A proline in a surface loop, with a valine and a leucine close by, marks the site addressed here on the ricin B lectin domain-containing protein of Rickenella mellea. The binder is an antibody Fv, with VH and VL each numbered sequentially. All structures and effects on binding come from computational prediction, and none has been confirmed by experiment.

The target sequence, which may be one domain of the protein, is MMIPQQPHITGELVPTARYRIQNVRWPLSYLELPDPNDGSEVISALDQNKKTQFWNVLDLGHGKHSIMNQGSAKYANSGPRGKDGSPIVGSSNVQELKITECSVKGTYTIGPTDGTLFWGLPDERVGAQLQLDAIPTERNLWLFIRVD

The starting Fv is VH: DVQLQESGPSLVKPSQTLSLTCSVTGDSRAILYWSWIRKFPGNRLEYMGYVSLFGLTDYNPSLKSRISITRDTSKNQYYLDLNSVTTEDTATYYCANLKLNYWGQGTLVTVSA VL: DIVLTQSPATLSVTPGNSVSLSCRASQSIGTNLHWYQQKSHESPRLLIKYASDRVSGIPSRFSGSGSGTDFTLSINSVETEDFGMYFCQQSYQLPFTFGGGTKLEIK

Predicted complex (target, then binder):
């Protein structure tokens, strides 16, 4: 059977694989790291099938993951003192992340492992900066779509 | 596989509300956004808007004051209400997913006195 | 709204010949352009996504190309089942918009 669609992942554990990461509130918005230099911002972009929009998500065990951009091999990282509003940037330094399935199956939050801050987009515009939010809403929910 | 089916009246009088239902069967786990599209006489297609599984909506500005798209997740049904219709709203109405790769069969609605 | 202009409006072709259909966008949309076929009394069928990615199950005689503002759907060796309407659609921004269509008909 040939299926023309690429369904998003469901289930408590996000398997180690390569994904597009799509925002639930803003469904045209996908995560991209276009600039390979350390400290460059992770932003929203339209899905354009580019390596800068593909993310290697690695299950590290014990409820932890890493997320690395395929285009640059830089890790998504919010820094050691992340707070509400802090940007997510590309970094040579790995950050351990907590990825948790929410009550709507197949939607996930992403954030630092203490579980108090969540990746989110502020609006629907192309180029919006990915940031940490203290109070999660649908803008903090993500779909993981296998690239294969 | 997933199947979509539109239902509702085929004839609506001017000034009334056009109300349609999209019923979804099969495995819809990959579909979180449900769209309505209409095709006018003369083959012009118009994207009307969507509702998400969370109840979030986005409407074409041309319809914003008249359109409502809602859902009943327990019935796996999605609804279109278009208020204050005129003969210019005569069209074939389709439901679809956000990526527009799954479409219902379409239902013709005629607005006539 | 992003306007998609399709040309020609009607394209008459003898089966076995090849054709190209044009879609032009009023602004750059990258590769966020999709092609649909619609036959009489049927719903639209997605043929090509993202300008050039043929959907699984679509015959290889269909291909798409282009980026930015100019896009082409090519059908090599048209078959009798290919006659009907063809639409382009942009997904660059909401509301999504469609071209006015090209009718492919037997010559």
């Amino acid at each position: 059977m040939m299926i023309p669609q690429q369904p998003h992942i469901t289930g408590e554990l996000v398997p180690t694989a390569r994904y597009r990461i799509q925002n639930v509130r803003w469904p045209l918005s996908y995560l991209e790291l276009p600039d390979p230099n350390d400290g460059s911002e992770v932003i929203s972009a339209l899905d354009q099938n580019k390596k800068t929009q593909f993310w290697n998500v690695l299950d590290l065990g014990h409820g932890k993951h890493s997320i690395m951009n395929q285009g640059s091999a830089k890790y998504a990282n919010s820094g050691p003192r992340g707070k509400d509003g802090s940007p997510i940037v590309g970094s040579s330094n790995v950050q351990e992340l907590k990825i948790t399935e929410c009550s709507v199956k197949g939607t996930y939050t992403i954030g630092p492992t203490d579980g108090t801050l969540f990746w989110g987009l502020p609006d629907e515009r192309v180029g919006a900066q990915l940031q940490l939010d203290a109070i999660p809403t649908e803008r903090n929910l993500w779909l993981f779509i296998r690239v294969d | 596989d997933v199947q979509l089916q539109e239902s509702g009246p085929s004839l609506v009088k001017p000034s009334q509300t056009l109300s349609l239902t999209c019923s979804v069967t099969g495995d819809s786990r990959a579909i979180l956004y449900w769209s309505w599209i209409r095709k006018f006489p003369g083959n012009r297609l118009e994207y009307m808007g969507y509702v998400s599984l969370f109840g979030l909506t986005d409407y074409n500005p041309s319809l914003k004051s008249r359109i409502s798209i809602t859902r009943d997740t327990s019935k796996n049904q999605y609804y279109l209400d278009l208020n204050s219709v005129t003969t210019e709203d005569t069209a074939t109405y389709y439901c679809a997913n956000l990526k527009l790769n799954y479409w219902g069969q379409g239902t013709l609605v005629t607005v006539s006195a | 709204d992003i306007v998609l202009t399709q040309s020609p409006a009607t394209l008459s072709v003898t089966p076995g010949n090849s054709v190209s259909l044009s879609c032009r966008a009023s602004q750059s949309i990258g590769t966020n352009l999709h092609w649909y076929q619609q036959k009489s009394h049927e719903s639209p069928r997605l043929l090509i996504k993202y300008a050039s990615d043929r959907v699984s199950g679509i015959p290889s005689r269909f291909s798409g190309s282009g980026s930015g503002t100019d896009f082409t759907l090519s059908i090599n060796s048209v078959e009798t089942e290919d006659f009907g309407m063809y639409f382009c659609q942009q997904s660059y921004q909401l509301p999504f918009t469609f071209g006015g269509g090209t009718k492919l008909e037997i010559k």

That proline, Pro27 of the target, lies against VH Tyr33, Tyr50 and Leu98, while the target's Leu28 meets VL Leu94 and Phe96. Each design is compared with the reference, the best design so far, which is initially the starting Fv.

With VH Y102G/VL F96S, predicted binding goes down sharply. In the reference, VH Tyr102 in CDR-H3 hydrogen-bonds to and packs against the target's Gln5, and VL Phe96 in CDR-L3 rests on Leu28. Both aromatic rings disappear, and no reliable placement of the Fv emerges.

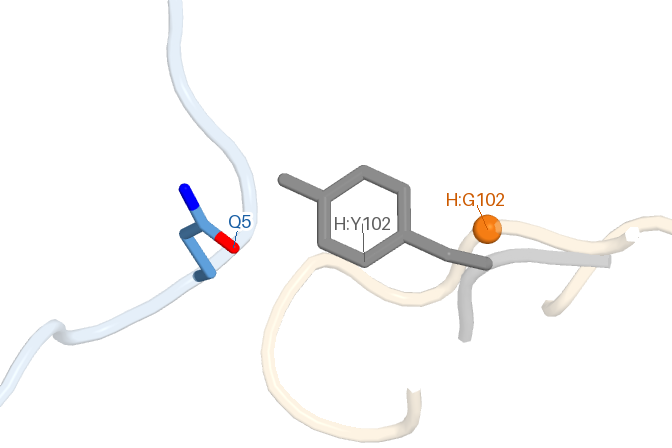
VH Y102G is overlaid on the reference pose near Gln5, with the old side chain gray, the new one orange and target residues blue. Throughout, dashed lines are the polar contacts of just the one model drawn; the description keeps to bonds found in a majority of the models.

The computed effect of VH L32E/F54T is strongly unfavorable. Leu32 in CDR-H1 lies against the target's His8 and Leu143, and Phe54 in CDR-H2 covers Val24, Val104, Thr107, Glu138 and Leu141. A carboxylate and a small polar group plausibly suit these largely nonpolar surfaces poorly, although the new complex is too uncertain to inspect.

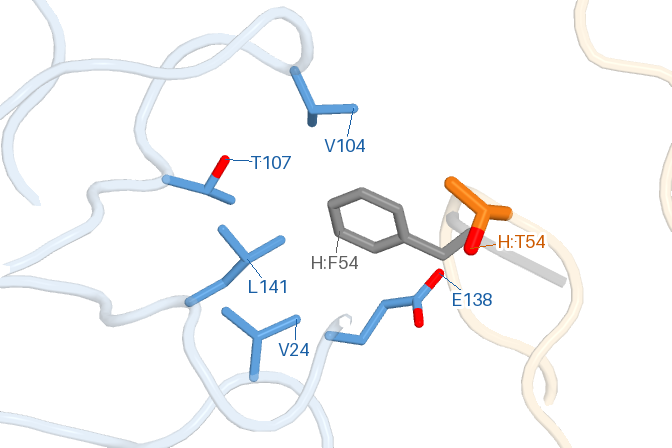
VH F54T is overlaid on the reference pose among Val24, Val104, Thr107, Glu138 and Leu141.

Given VH L98I/VL N32E, affinity will probably decrease greatly. Isoleucine changes the shape of the CDR-H3 side chain against Pro27. In CDR-L1, glutamate replaces an asparagine that grazes the target's Leu46, Asp47 and Gln48, and might be repelled by Asp47. Without a dependable pose, neither explanation can be checked.

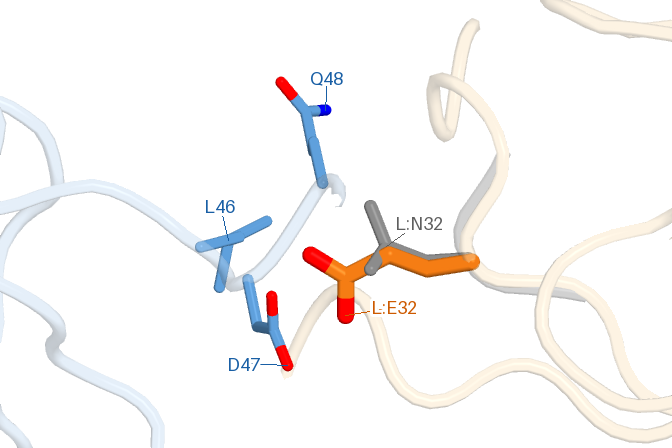
VL N32E is overlaid on the reference pose beside Leu46, Asp47 and Gln48.

Modelled binding also falls steeply with VL Y50A/L94K, and the docking becomes uncertain. Alanine removes the CDR-L2 ring that rests on the target's Asp47, while lysine puts a charge where CDR-L3 offered Leu28 a hydrophobic partner.

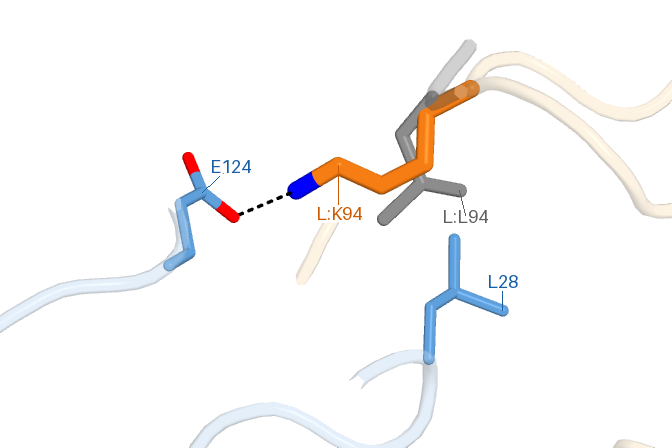
VL L94K is shown with the target's Leu28 and Glu124.

VH A30M/VL Y50V is predicted to be highly unfavorable for binding. Methionine needs more room than the CDR-H1 alanine touching the target's Pro7, and valine is unlikely to reproduce the tyrosine's broad contact with Asp47. The Fv finds no convincing orientation.

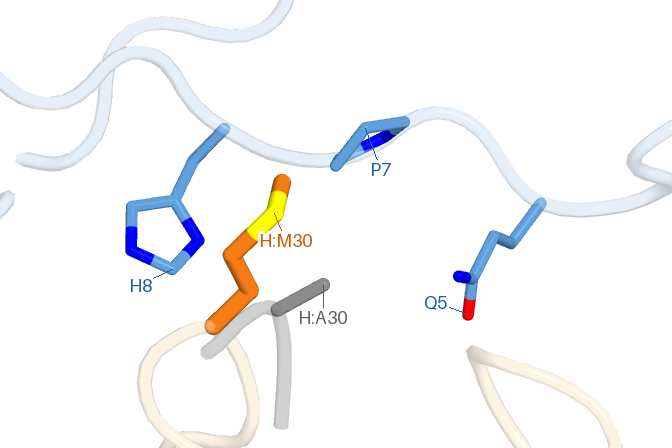
VH A30M is overlaid on the reference pose near Gln5, Pro7 and His8.

With VH L32G/F54L, affinity is expected to decrease markedly. Glycine gives up the side chain that meets His8 and Leu143, while leucine offers less surface to the patch around Val24. The resulting pose is unreliable, and the loss cannot be assigned to either mutation.

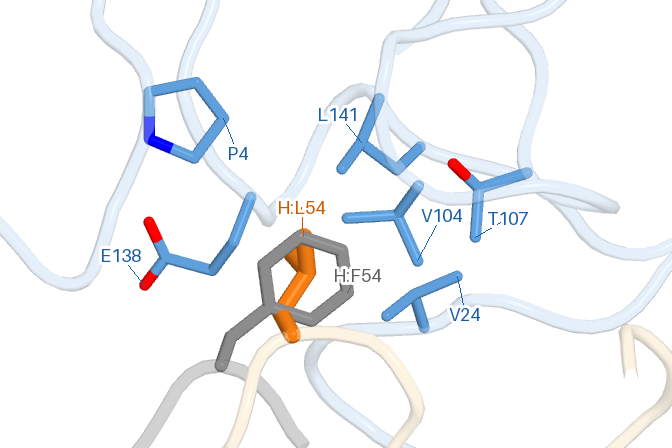
VH F54L is shown with the target's Val24, Val104, Thr107, Glu138 and Leu141.

Predicted binding drops far below the reference with VH Y50R/VL Y50E. The tyrosines that contact Pro27 and Asp47, respectively, both become charged, and no credible complex forms in the prediction. Arginine may be a poor partner for proline, and glutamate would bring like charge toward the aspartate.

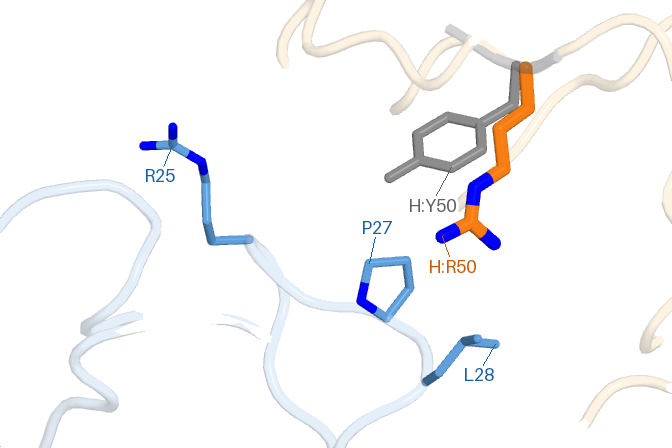
VH Y50R is overlaid on the reference pose beside Arg25, Pro27 and Leu28.

The modelled effect of VH Y33R/F54Y is severely unfavorable. Tyr33 in CDR-H1 hydrogen-bonds to the backbone of Val24 and leans on Pro27, a geometry arginine may not match, while Tyr54 adds a hydroxyl near nonpolar target residues. The placement is again doubtful, and the starting Fv remains the reference.

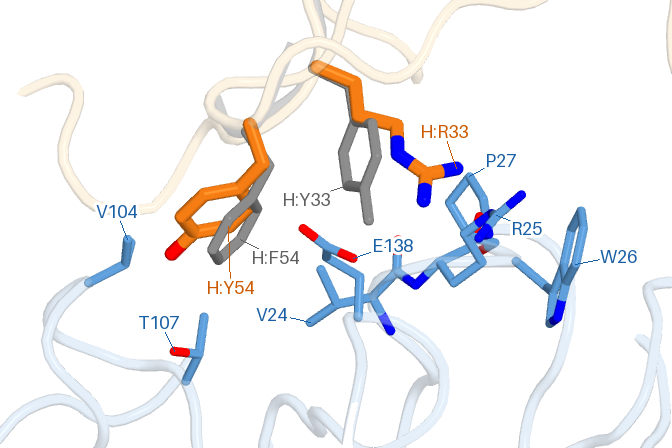
VH Y33R/F54Y is overlaid on the reference pose around Val24, Pro27, Val104 and Glu138.

Given VH F54L/VL G30S, affinity will probably increase. Leu54 retains only Val24 and Val104 from the phenylalanine's contacts, but Ser30 in CDR-L1 hydrogen-bonds to Gln48, which glycine only brushes. Elsewhere, VL Asn32 also bonds to Gln48, VH Lys99 forms a salt bridge with Asp47 and VH Leu53 reaches Thr107, while VH Tyr102 loses its bond to Gln5. The richer polar network may explain the gain, though neither mutation is tested alone. This design becomes the reference.

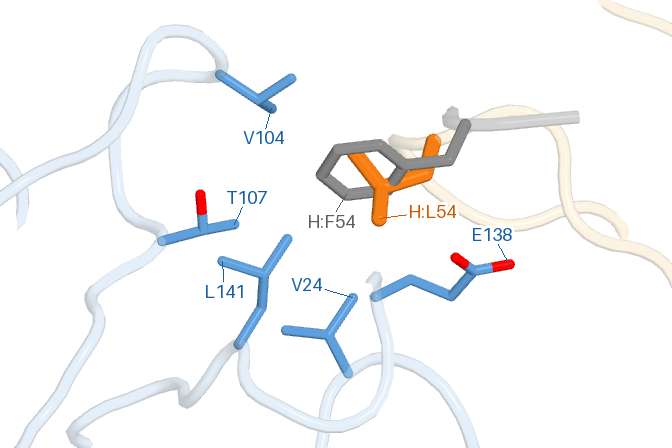
VH F54L is shown against Val24, Val104, Thr107, Glu138 and Leu141.

With VH L32G/L98F, computed binding stays about where it is. Gly32 loses His8 and scarcely reaches Leu143, whereas Phe98 extends the leucine's contact with Pro27 to include Leu28. A loss and a gain may cancel, or both may be minor. Neither mutation is carried forward.

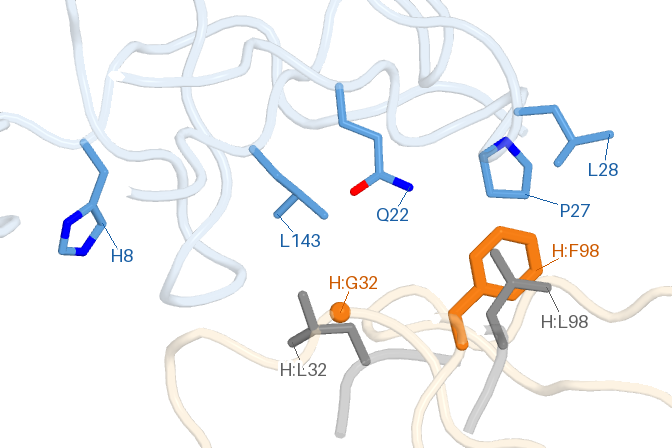
VH L32G/L98F is shown with the target's His8, Pro27, Leu28 and Leu143.

VH S52N/L56Y, both in CDR-H2, is unfavorable for predicted binding. Asn52 skims Val24, where serine has no steady contact. Tyr56 hydrogen-bonds to and packs against Arg25, but gives up the leucine's contact with Glu138. These contacts do not clearly explain the decline, and the reference stands.

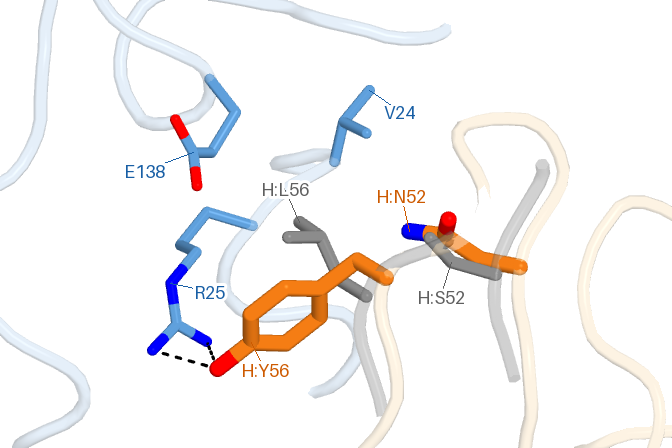
VH S52N/L56Y is shown near Val24, Arg25 and Glu138.

With VH L53P/L98F, affinity is expected to increase. Phe98 again spans Pro27 and Leu28, while Pro53 in CDR-H2 only lightly touches Val24, Val104 and Thr107, the last two of which leucine packs against. The pose shifts: VH Tyr33 gains Leu143, VH Leu54 gains Glu138 and Leu141, and VH Leu32 leaves His8. Proline may restrain the loop in a shape that seats its neighbors better, but its share cannot be separated from that of Phe98. Both mutations enter the new reference.

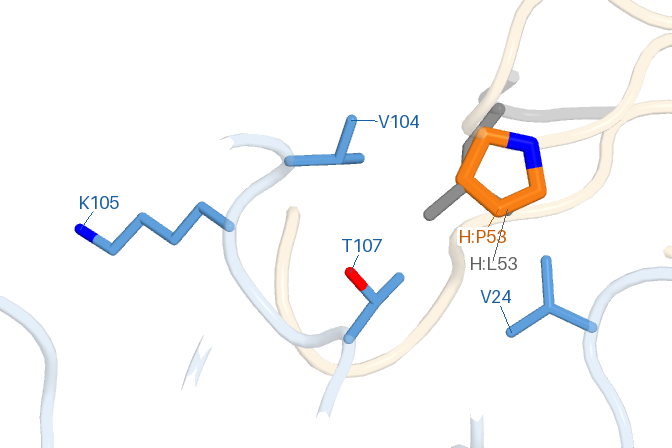
VH L53P is shown beside Val24, Val104, Lys105 and Thr107.

Modelled binding holds steady with VH I31T/L56Y. Position 31 in CDR-H1 makes no lasting target contact with either side chain. Tyr56 keeps the leucine's packing on Glu138 and adds a hydrogen bond to it, yet neither design containing this tyrosine improves on its reference. An exposed hydrogen bond may gain little over one made with water.

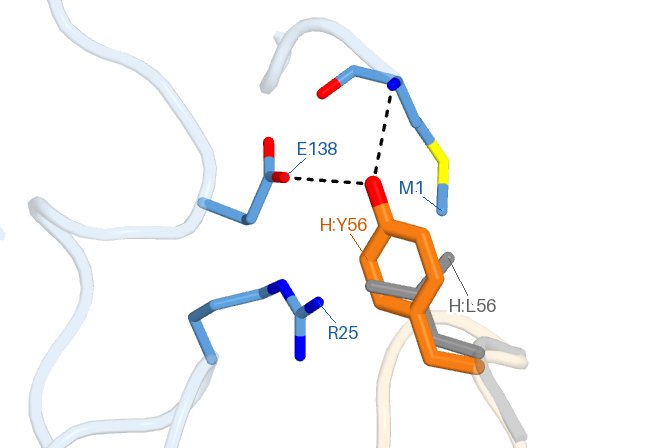
VH L56Y is shown with the target's Met1, Arg25 and Glu138.

The predicted effect of VH Y33V/VL S30N is unfavorable. Val33 loses the hydrogen bond to the Val24 backbone and the contact with Pro27, and only grazes Leu143. Asn30, in turn, fails to keep the serine's hydrogen bond to Gln48. Both chains surrender contacts, so either could be responsible.

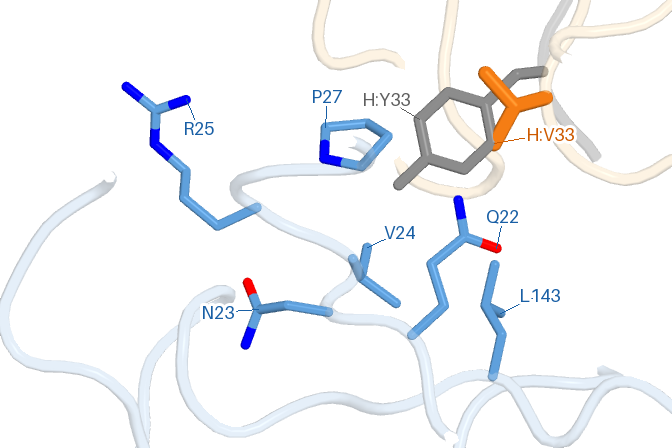
VH Y33V is shown near Val24, Pro27 and Leu143.

Given VH I31T/VL D53Q, affinity will probably stay much the same. Thr31 again makes no steady contact. Gln53 in CDR-L2 preserves the aspartate's hydrogen bond to the target's Asn49 and adds one to the backbone of Gln48. The position appears to need no charge, and the extra bond brings no evident benefit.

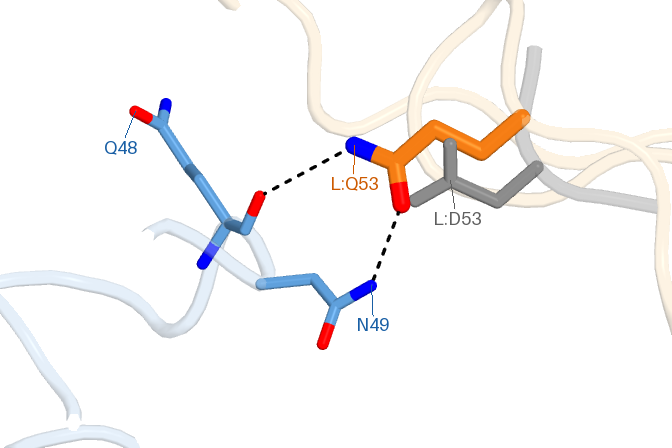
VL D53Q is shown beside Gln48 and Asn49.

Computed binding is essentially unchanged by VH I31T/Y33N. Thr31 remains uninvolved, and Asn33 exchanges the tyrosine's backbone hydrogen bond and packing for faint contact with Gln22, Pro27 and Leu143, while VH Leu56 picks up Arg25. Tyr33 thus seems dispensable in this reference, which casts some suspicion on VL S30N in the earlier decline.

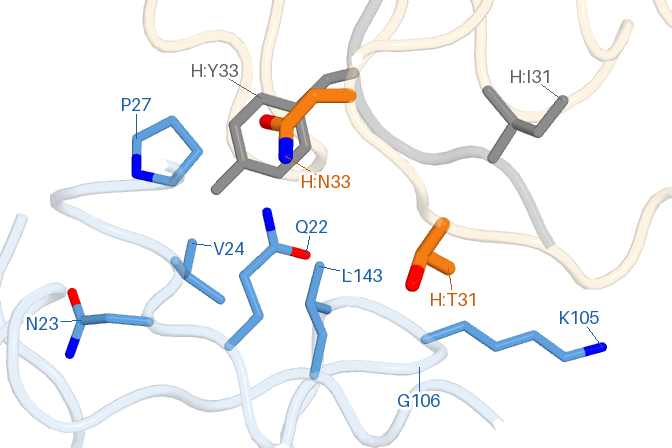
VH I31T/Y33N is shown with the target's Gln22, Val24, Pro27 and Leu143.

VH Y33L/L56P is predicted to be neutral for binding. Leu33 keeps Leu143 but loses Pro27 and the bond to Val24, Pro56 withdraws from Glu138, and VH Leu54 slips off Val104 and Leu141. The contacts do not explain why these losses cost so little. The reference is retained.

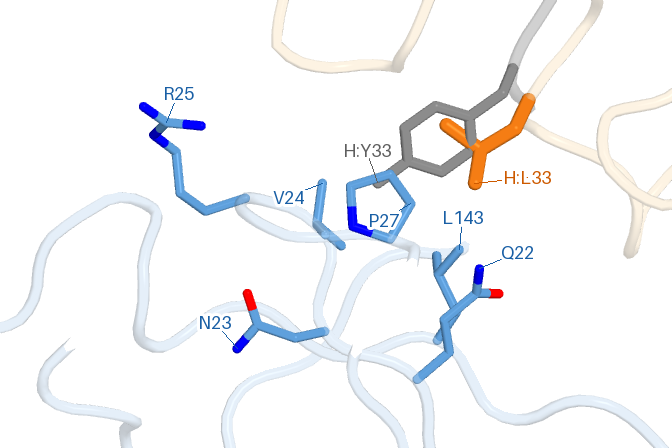
VH Y33L is shown near Val24, Pro27 and Leu143.

The best design overall therefore carries VH L53P/F54L/L98F and VL G30S. Its predicted binding is far better than that of the starting Fv, with moderate confidence in the interface.

Its sequence is VH: DVQLQESGPSLVKPSQTLSLTCSVTGDSRAILYWSWIRKFPGNRLEYMGYVSPLGLTDYNPSLKSRISITRDTSKNQYYLDLNSVTTEDTATYYCANFKLNYWGQGTLVTVSA VL: DIVLTQSPATLSVTPGNSVSLSCRASQSISTNLHWYQQKSHESPRLLIKYASDRVSGIPSRFSGSGSGTDFTLSINSVETEDFGMYFCQQSYQLPFTFGGGTKLEIK

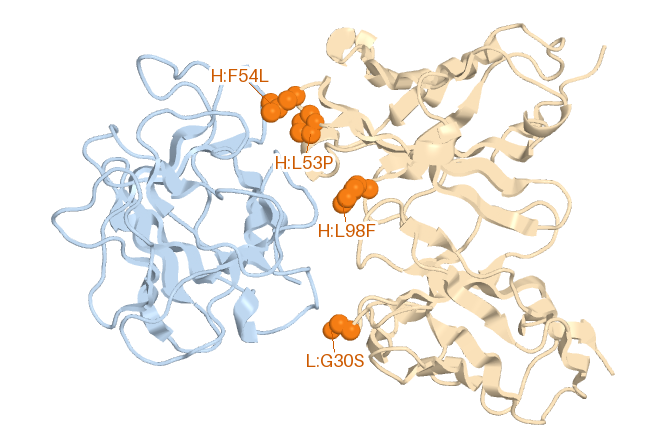
The final complex shows the target in pale blue, the Fv in pale orange and the side chains that differ from the start as orange spheres.

For this target, the predictions favor nonpolar cover of Pro27 and Leu28, supplied by aromatic side chains at VH 50, VH 98 and VL 96 and by leucine at VL 94. They likewise favor leucine at VH 54 against Val24, Val104 and Leu141, with proline beside it. The loop from Leu46 to Asn49 calls for more polar partners: serine at VL 30 and asparagine at VL 32 for Gln48, lysine at VH 99 and tyrosine at VL 50 for Asp47, and aspartate or glutamine at VL 53 for Asn49. VH 31, 33 and 56 appear more permissive in the final background, and added hydrogen bonds at VH 56 or VL 53 bring no predicted gain.

Because every design pairs mutations, the cautions are inferences. The predictions argue against charged residues on the nonpolar patches, new acidic residues near Asp47, replacement of VL Tyr50, and weakening separate parts of the interface at once.